# Editing a helical minibinder against Pseudomonas NusB

The starting design was a 67-residue minibinder that laid two helices against NusB, a transcription antitermination protein from Pseudomonas.

Target sequence: MISDESDNFNPREPRPADAGKPSKNEKRRAARQLATQALYQRHLAGVSLNEIEAQFRVDNDFTFADLPYFHDILHGVHAHLTEIDTALAPCLDLTIEELDPVELCVMRLSAWELLYRVDVPY

Starting binder: MSDERERVERILEVIYRLEKRLREALRENAEEYGGEYVIPPIELEIKIEIFDDVFPLYSAARKFENQ

Folding the sequences together gives this model.
């Protein structure tokens, strides 16, 4: 048991050596933020998914973000776009074409995680 | 209420509606086969992350748009 409070040790506090490094959850959050930006940039530029991914890998420091998760989001949203939009449509008060592109990118990413990253046995 | 807050609240409502639809469909399927749907702790943690990240995702993309 590591809960002896008399030593002033708190196991939830980061150690000094870990203070400047992101946790696994922080890397996942950073990957989501970068992926949202990449989805938005692809929407604006109309270039291929592989070109956007390559540009982001060159332009960003993925030591602070989960690169495999960034890749999985981009390719997963693209591969399942019709299914994602179909699942979103009954939840919207507007059509997908009427949505602000930034809002749509966040909605699509979040829907992808709900549909394909949350494992539920049947 | 600010325009940003209103937009984030719209996203949260849409994602909540989707999660609810998925959860109810899974519950109905489990009941049909004589089971009971129980959300695993790790699945619940992932769902919490999804909702907690909506505002940071919107903000990150909106700042990127303005560059």
């Amino acid at each position: 048991m590591i809960s002896d409070e008399s030593d002033n040790f708190n196991p939830r506090e980061p150690r000094p050596a870990d203070a400047g490094k992101p946790s696994k959850n922080e890397k996942r959050r950073a990957a989501r933020q970068l992926a949202t930006q990449a989805l938005y940039q692809r929407h604006l530029a109309g270039v291929s998914l592989n070109e956007i991914e390559a540009q982001f890998r060159v332009d960003n420091d993925f030591t602070f973000a989960d690169l495999p998760y960034f890749h999985d989001i981009l390719h997963g949203v693209h591969a399942h776009l019709t299914e994602i939009d179909t699942a979103l449509a009954p939840c919207l008060d507007l059509t997908i074409e009427e949505l602000d592109p930034v809002e749509l990118c966040v909605m699509r990413l979040s829907a992808w995680e709900l549909l394909y990253r949350v494992d539920v046995p049947y | 209420m600010s325009d940003e807050r209103e937009r984030v609240e719209r996203i949260l409502e849409v994602i909540y509606r989707l999660e609810k639809r998925l959860r109810e469909a899974l519950r109905e399927n489990a009941e049909e086969y004589g089971g009971e749907y129980v959300i695993p702790p790790i699945e619940l943690e992932i769902k919490i992350e999804i909702f907690d990240d909506v505002f940071p995702l919107y903000s990150a993309a909106r700042k990127f748009e303005n560059q």

On binder helix 1, I11, V14, I15, L18 and L22 covered a mostly nonpolar stretch that included target C91, M107 and L114, while R7 and R10 paired with target E103. On helix 2, E49 and D53 faced target R28, R29 and R32, with I50, L57, Y58 and F64 adding packing along the helix.

All structures and binding effects here came from computational prediction, not from experiments. Each variant was built on, and compared with, the best design so far, called the incumbent.

## 1. D53H + R62Q

As for D53H + R62Q, the binder was predicted to bind worse. D53 had formed salt bridges with target R29 and R32, which histidine gave up, although it hydrogen-bonded to target E113. Q62 lost the ion pair with target D100, and binder E49 also lost its salt bridges. Poorer charge pairing was the likely cause, though the two edits could not be separated.

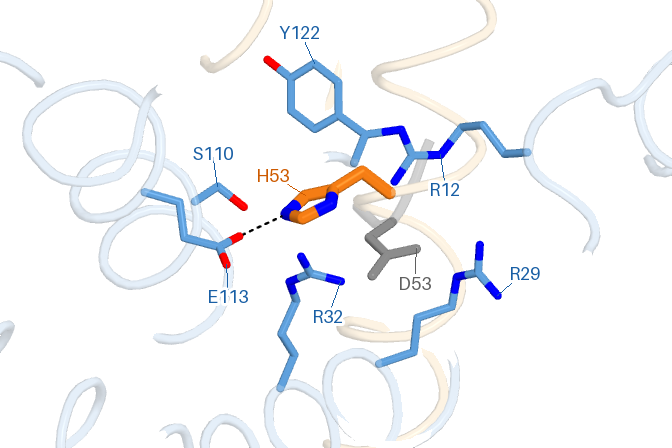
D53H, with the old side chain in gray, the new in orange, and target residues including R29, R32, E113 and Y122 in blue. These views use one predicted model apiece and draw its polar contacts as dashes; the text counts only contacts that most of the models share.

## 2. E19Y + L26Y

For E19Y + L26Y, predicted binding to the target was lower. E19 had rested against target L114, while L26 had no stable partner on NusB. Neither tyrosine settled onto the target, and binder V14 came off target C91. Binder K47 picked up target L114, so the contacts explained the decline only in part.

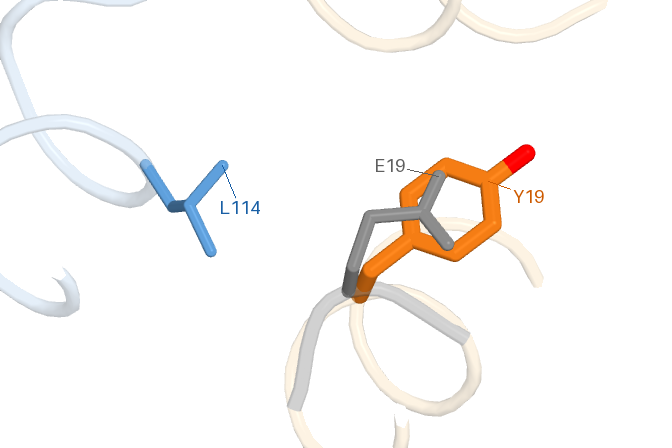
E19Y shown with target L114.

## 3. L26I + F64Q

Variant L26I + F64Q was predicted to roughly preserve affinity, and the incumbent stayed. F64 had packed against target Q37, Q41 and F56. Glutamine left F56 but lay against target Q37 and Y40 and hydrogen-bonded to Q41, while I26 reached target V120 and P121. This partly polar patch may accept an amide as readily as a ring, unless I26 masked a loss.

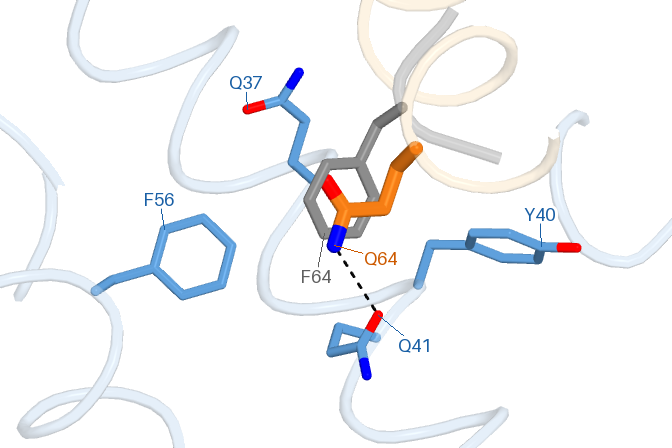
F64Q among target Q37, Y40, Q41 and F56.

## 4. R10K + D53W

With R10K + D53W, the binder ended up far worse in predicted binding. K10 kept the salt bridge to target E103, though not the arginine's packing. W53 leaned on target R32 and E113 but could not replace the aspartate's ion pairs with R29 and R32. Putting a bulky neutral ring beside those arginines looked like the costlier edit.

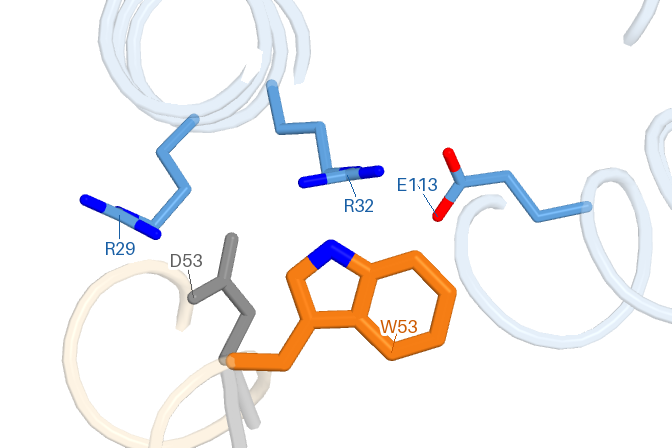
D53W beside target R29, R32 and E113.

## 5. I46V + R62H

For I46V + R62H, computed binding held about steady, and neither edit was kept. The shorter V46 touched target R117 instead of V118. H62 lost the salt bridge to target D100 and only grazed V102, which binder E65 now contacted. That bridge therefore seemed dispensable, pointing to D53H as the likelier problem in variant 1.

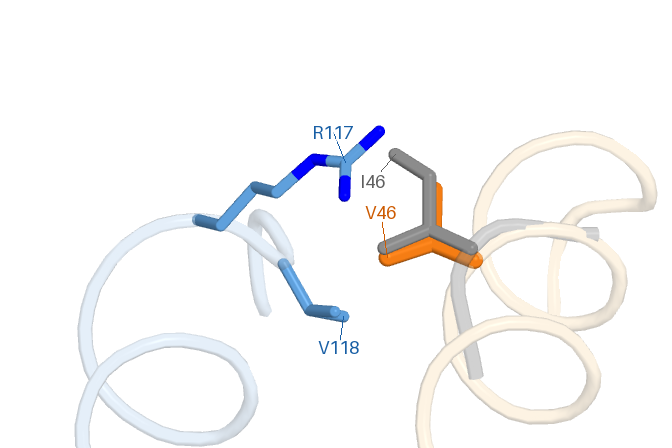
I46V with target R117 and V118.

## 6. E43Q + A60R

Variant E43Q + A60R was modelled as strongly affinity-lowering. A60 had sat against target Q33, its backbone hydrogen-bonded to target Q37. Arginine touched both but lost that bond, and Q43 let go of target V118. The binder shifted, with its E49 trading target R28 and R32 for R29. A long side chain may not have fitted where the helix approached so closely.

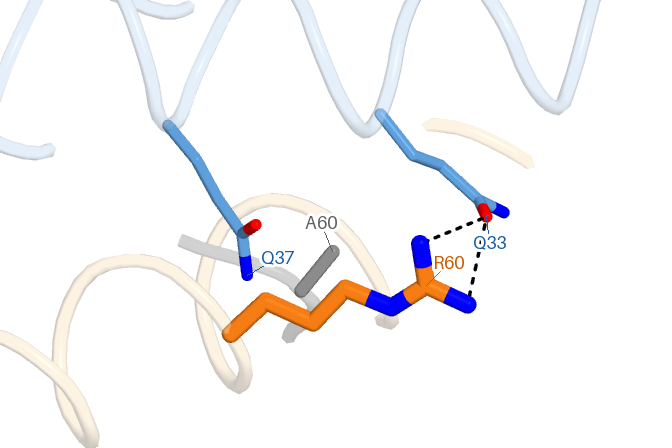
A60R next to target Q33 and Q37.

## 7. I11L + A60I

As for I11L + A60I, the binder was expected to bind far worse. I11 had contacted target E103, V106 and M107, and leucine missed V106. I60 packed against target Q37 but lost the backbone hydrogen bond and the Q33 contact. Binder R10 also lost its ion pair with target E103. Crowding at position 60 was again plausible, although the changed branching at 11 could have contributed.

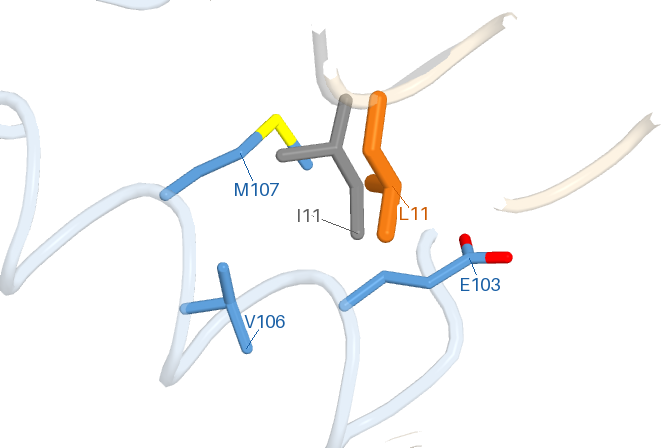
I11L with target E103, V106 and M107.

## 8. L26A + Y58K

For L26A + Y58K, predicted binding was much lower. Y58 had covered target V102, whereas lysine found no lasting partner, and the binder moved on the surface. A flexible, charged side chain was probably a poor substitute for a ring against valine. Position 26 had no stable target contact before or after, but alanine might have affected the binder's own packing.

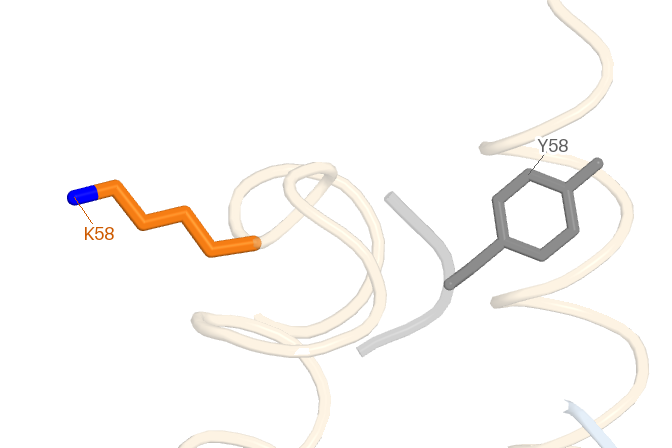
Y58K, with the old binder overlaid on the new pose and no target residue near enough to draw.

## 9. I46V + D53Q

Variant I46V + D53Q came out as sharply affinity-lowering in the prediction. Q53 still touched target R29 and hydrogen-bonded to R32, but the salt bridges were gone, and V46 lost hold of target V118. Since I46V had been tolerated in variant 5, the missing charge at 53 was the stronger suspect: a neutral amide cannot balance an arginine cluster as a carboxylate does.

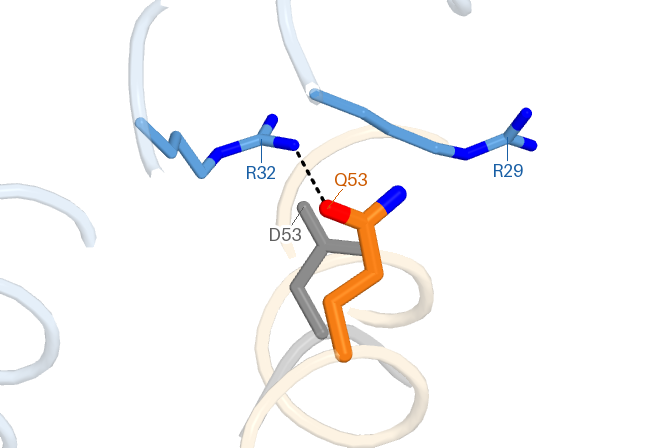
D53Q facing target R29 and R32.

## 10. L18M + I50H

With L18M + I50H, the modelled binder ended up binding worse. M18 retained the leucine's contacts with target A87, C91, A111 and L114 and added L88. I50 had packed against target S110, E113 and L114, but the more polar histidine held none of them. That lost packing seemed the more likely cause.

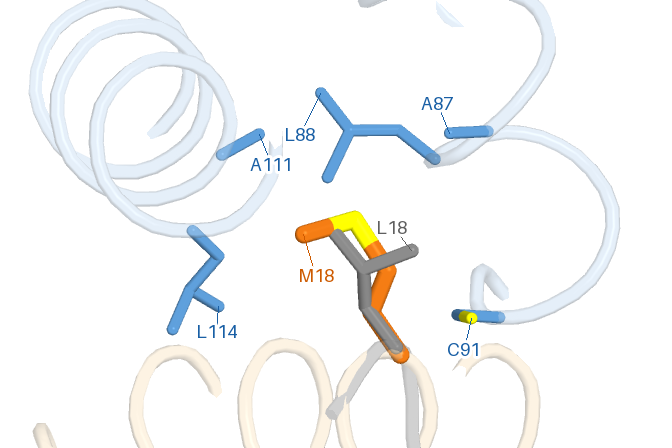
L18M among target A87, L88, C91, A111 and L114.

## 11. L57Q + F64W

For L57Q + F64W, computed binding was far lower. The variant could not be placed reliably on NusB, so there were no new contacts to interpret. L57 had lain against target R32, Q33 and V106, and F64 against target Q37, Q41 and F56. Added polarity at 57, added bulk at 64, or both could have been responsible.

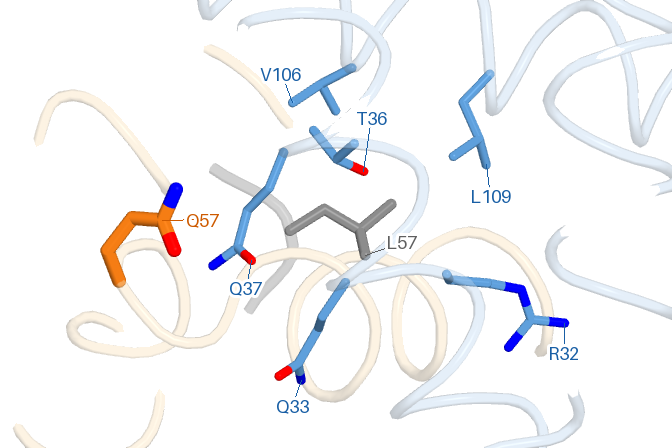
L57Q superimposed on the earlier design's pose, near target R32, Q33, T36 and V106.

## 12. L18Y + L57Y

Variant L18Y + L57Y was predicted to lower affinity severely. Again, no trustworthy placement emerged. Both leucines had been well packed, L18 around target C91 and A111 and L57 beside target V106. Larger, hydroxyl-bearing rings may have overfilled either site, though there were no contacts to confirm it.

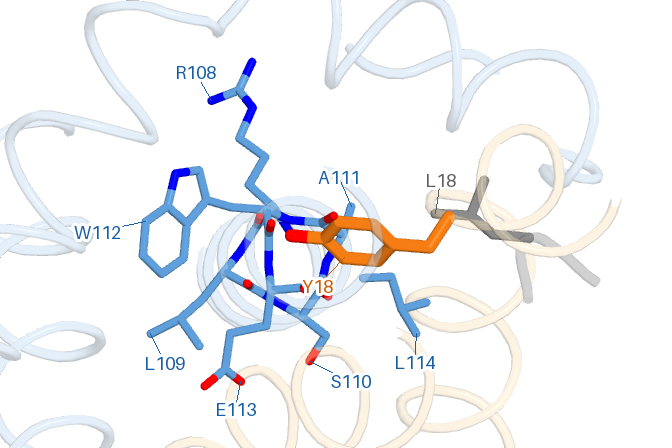
L18Y superimposed on the earlier design's pose, with target residues including S110, A111 and L114.

## 13. R17W + D53E

As for R17W + D53E, the binder was predicted to bind about as well as before, so the starting design remained the incumbent. W17 stayed against target C91 but lost the hydrogen bond to its backbone and the salt bridge to target D93. E53 packed against target R29 and R32 and still paired with R29. Unlike the earlier replacements at 53, glutamate kept the negative charge, which appeared to matter more than length.

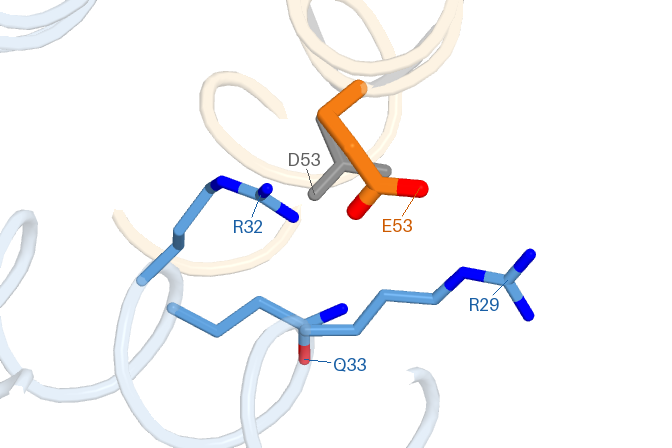
D53E with target R29, R32 and Q33.

## 14. L57V + K63R

For L57V + K63R, predicted binding was higher, and this variant became the incumbent. V57 kept the contacts with target R32, Q33 and V106 and added T36. Nearby, binder Y58 gained target V106, F64 gained target Y40, and E65 gained target V102. A smaller hydrophobic residue may have let helix 2 seat more closely. Position 63 had no lasting target contact in either form, making valine the likelier contributor, though it was not tested alone.

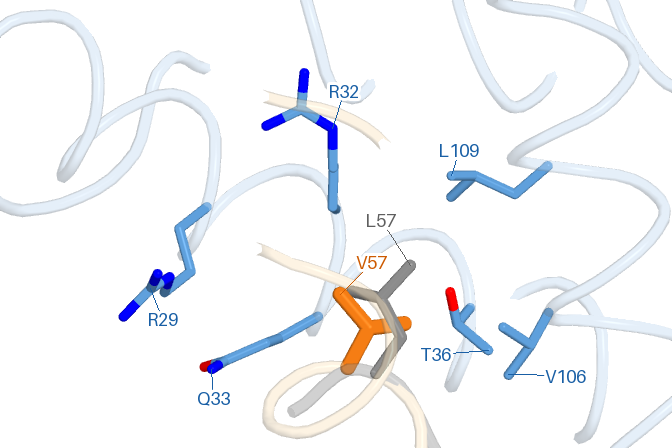
L57V surrounded by target residues including R32, Q33, T36 and V106.

## 15. I42A + E65A

Variant I42A + E65A was modelled as affinity-enhancing, and both edits joined L57V + K63R in the incumbent. A65 still touched target Y40 but gave up the glutamate's hydrogen bond to it and the packing against target V102. Position 42 stayed off the interface. The contacts did not explain the gain, although alanine's preference for helices might have helped.

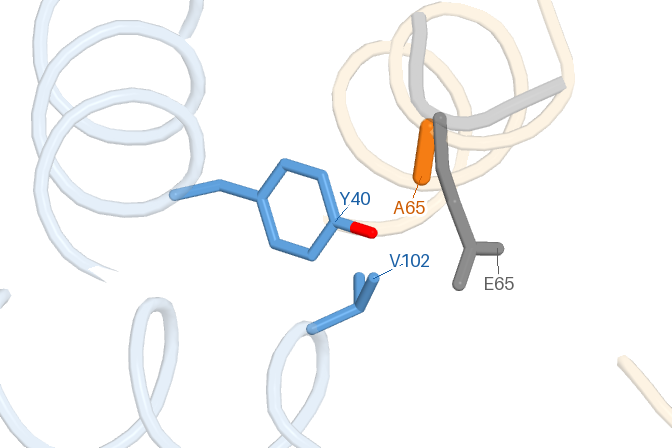
E65A with target Y40 and V102.

## 16. V14T + P56S

With V14T + P56S, the binder ended up about level in predicted binding, and neither edit was carried forward. Threonine, similar in shape to valine, kept target L92 and M107 and added C91. S56 exchanged the proline's packing against target R29 for a hydrogen bond to target Q33. Binder R7 and R10 gained packing while E49 and D53 lost some against target R32, so the changes may have cancelled.

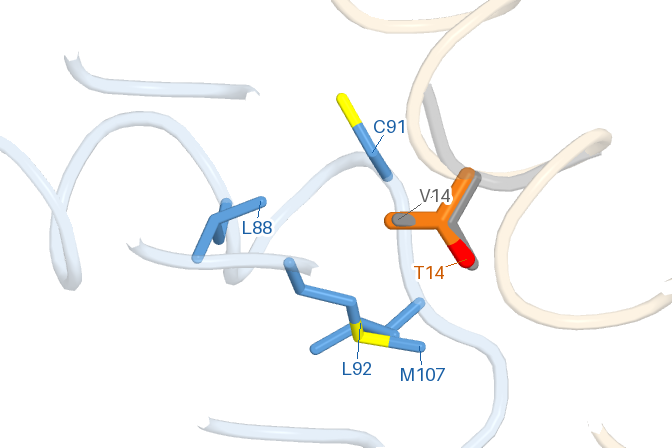
V14T among target L88, C91, L92 and M107.

## 17. R17K + L22K

For R17K + L22K, expected binding was essentially steady, leaving the incumbent in place. K17 still touched target C91 but lost the arginine's polar links to C91 and D93, much as tryptophan had. K22 swapped packing against target L114 and L115 for a hydrogen bond to the L114 backbone, which perhaps offset the loss.

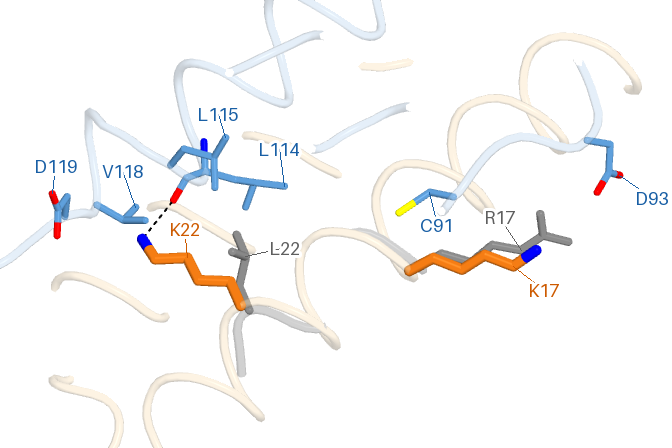
R17K + L22K with target residues including C91, D93, L114 and L115.

## 18. D53L + Y58D

Variant D53L + Y58D was computed to be strongly affinity-lowering. L53 packed against target R32, Q33 and V106 without the aspartate's salt bridges, and D58 left the target V102 and V106 surface that tyrosine had covered. The binder slid, taking its I50 off target S110 and E113. Each edit probably mismatched its site, with a nonpolar group facing arginines and a charge facing valines.

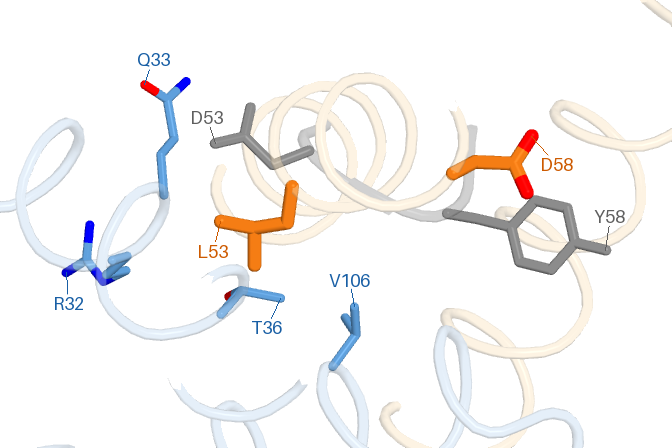
D53L + Y58D, with the old binder overlaid on the new pose, near target R32, Q33, T36 and V106.

## What the predictions favored against NusB

The best design was variant 15, carrying I42A + L57V + K63R + E65A. It was predicted to bind better than the start, with a confidently modelled interface.

Final binder: MSDERERVERILEVIYRLEKRLREALRENAEEYGGEYVIPPAELEIKIEIFDDVFPVYSAARRFANQ

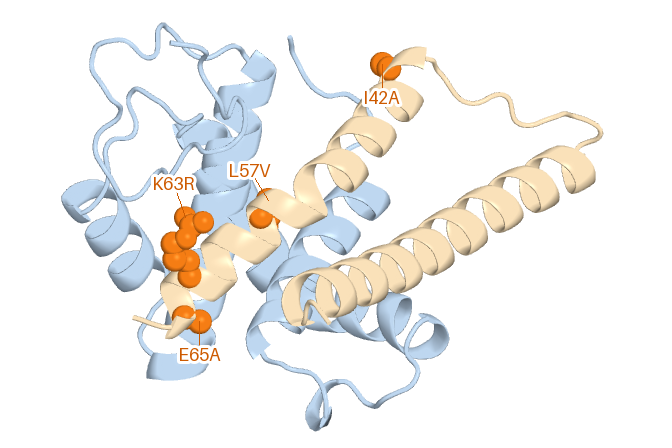
The final complex, with NusB in pale blue, the binder in pale orange, and the side chains changed by I42A + L57V + K63R + E65A as orange spheres.

Because edits came in pairs, the preferences at single positions were inferences. The clearest was for an acid at binder 53, working with E49 against the target's R28, R29 and R32 cluster. Beside it, the predictions favored a compact hydrophobic residue at 57, tyrosine at 58 over target V102 and V106, and a small alanine at 60. Aliphatic side chains at binder 11, 18 and 50 carried the packing around target M107 and L114, while basic residues at 7 and 10 matched target E103.

Binder positions 14, 17, 22, 56 and 62 seemed more forgiving, 64 accepted glutamine, and 65 did not need its hydrogen bond. The changes to avoid, according to the predictions, were removing the charge at 53, enlarging 60, charging 58 and putting histidine at 50, along with the pairings that placed polar or bulky side chains at 57 and larger rings at 18 or 64.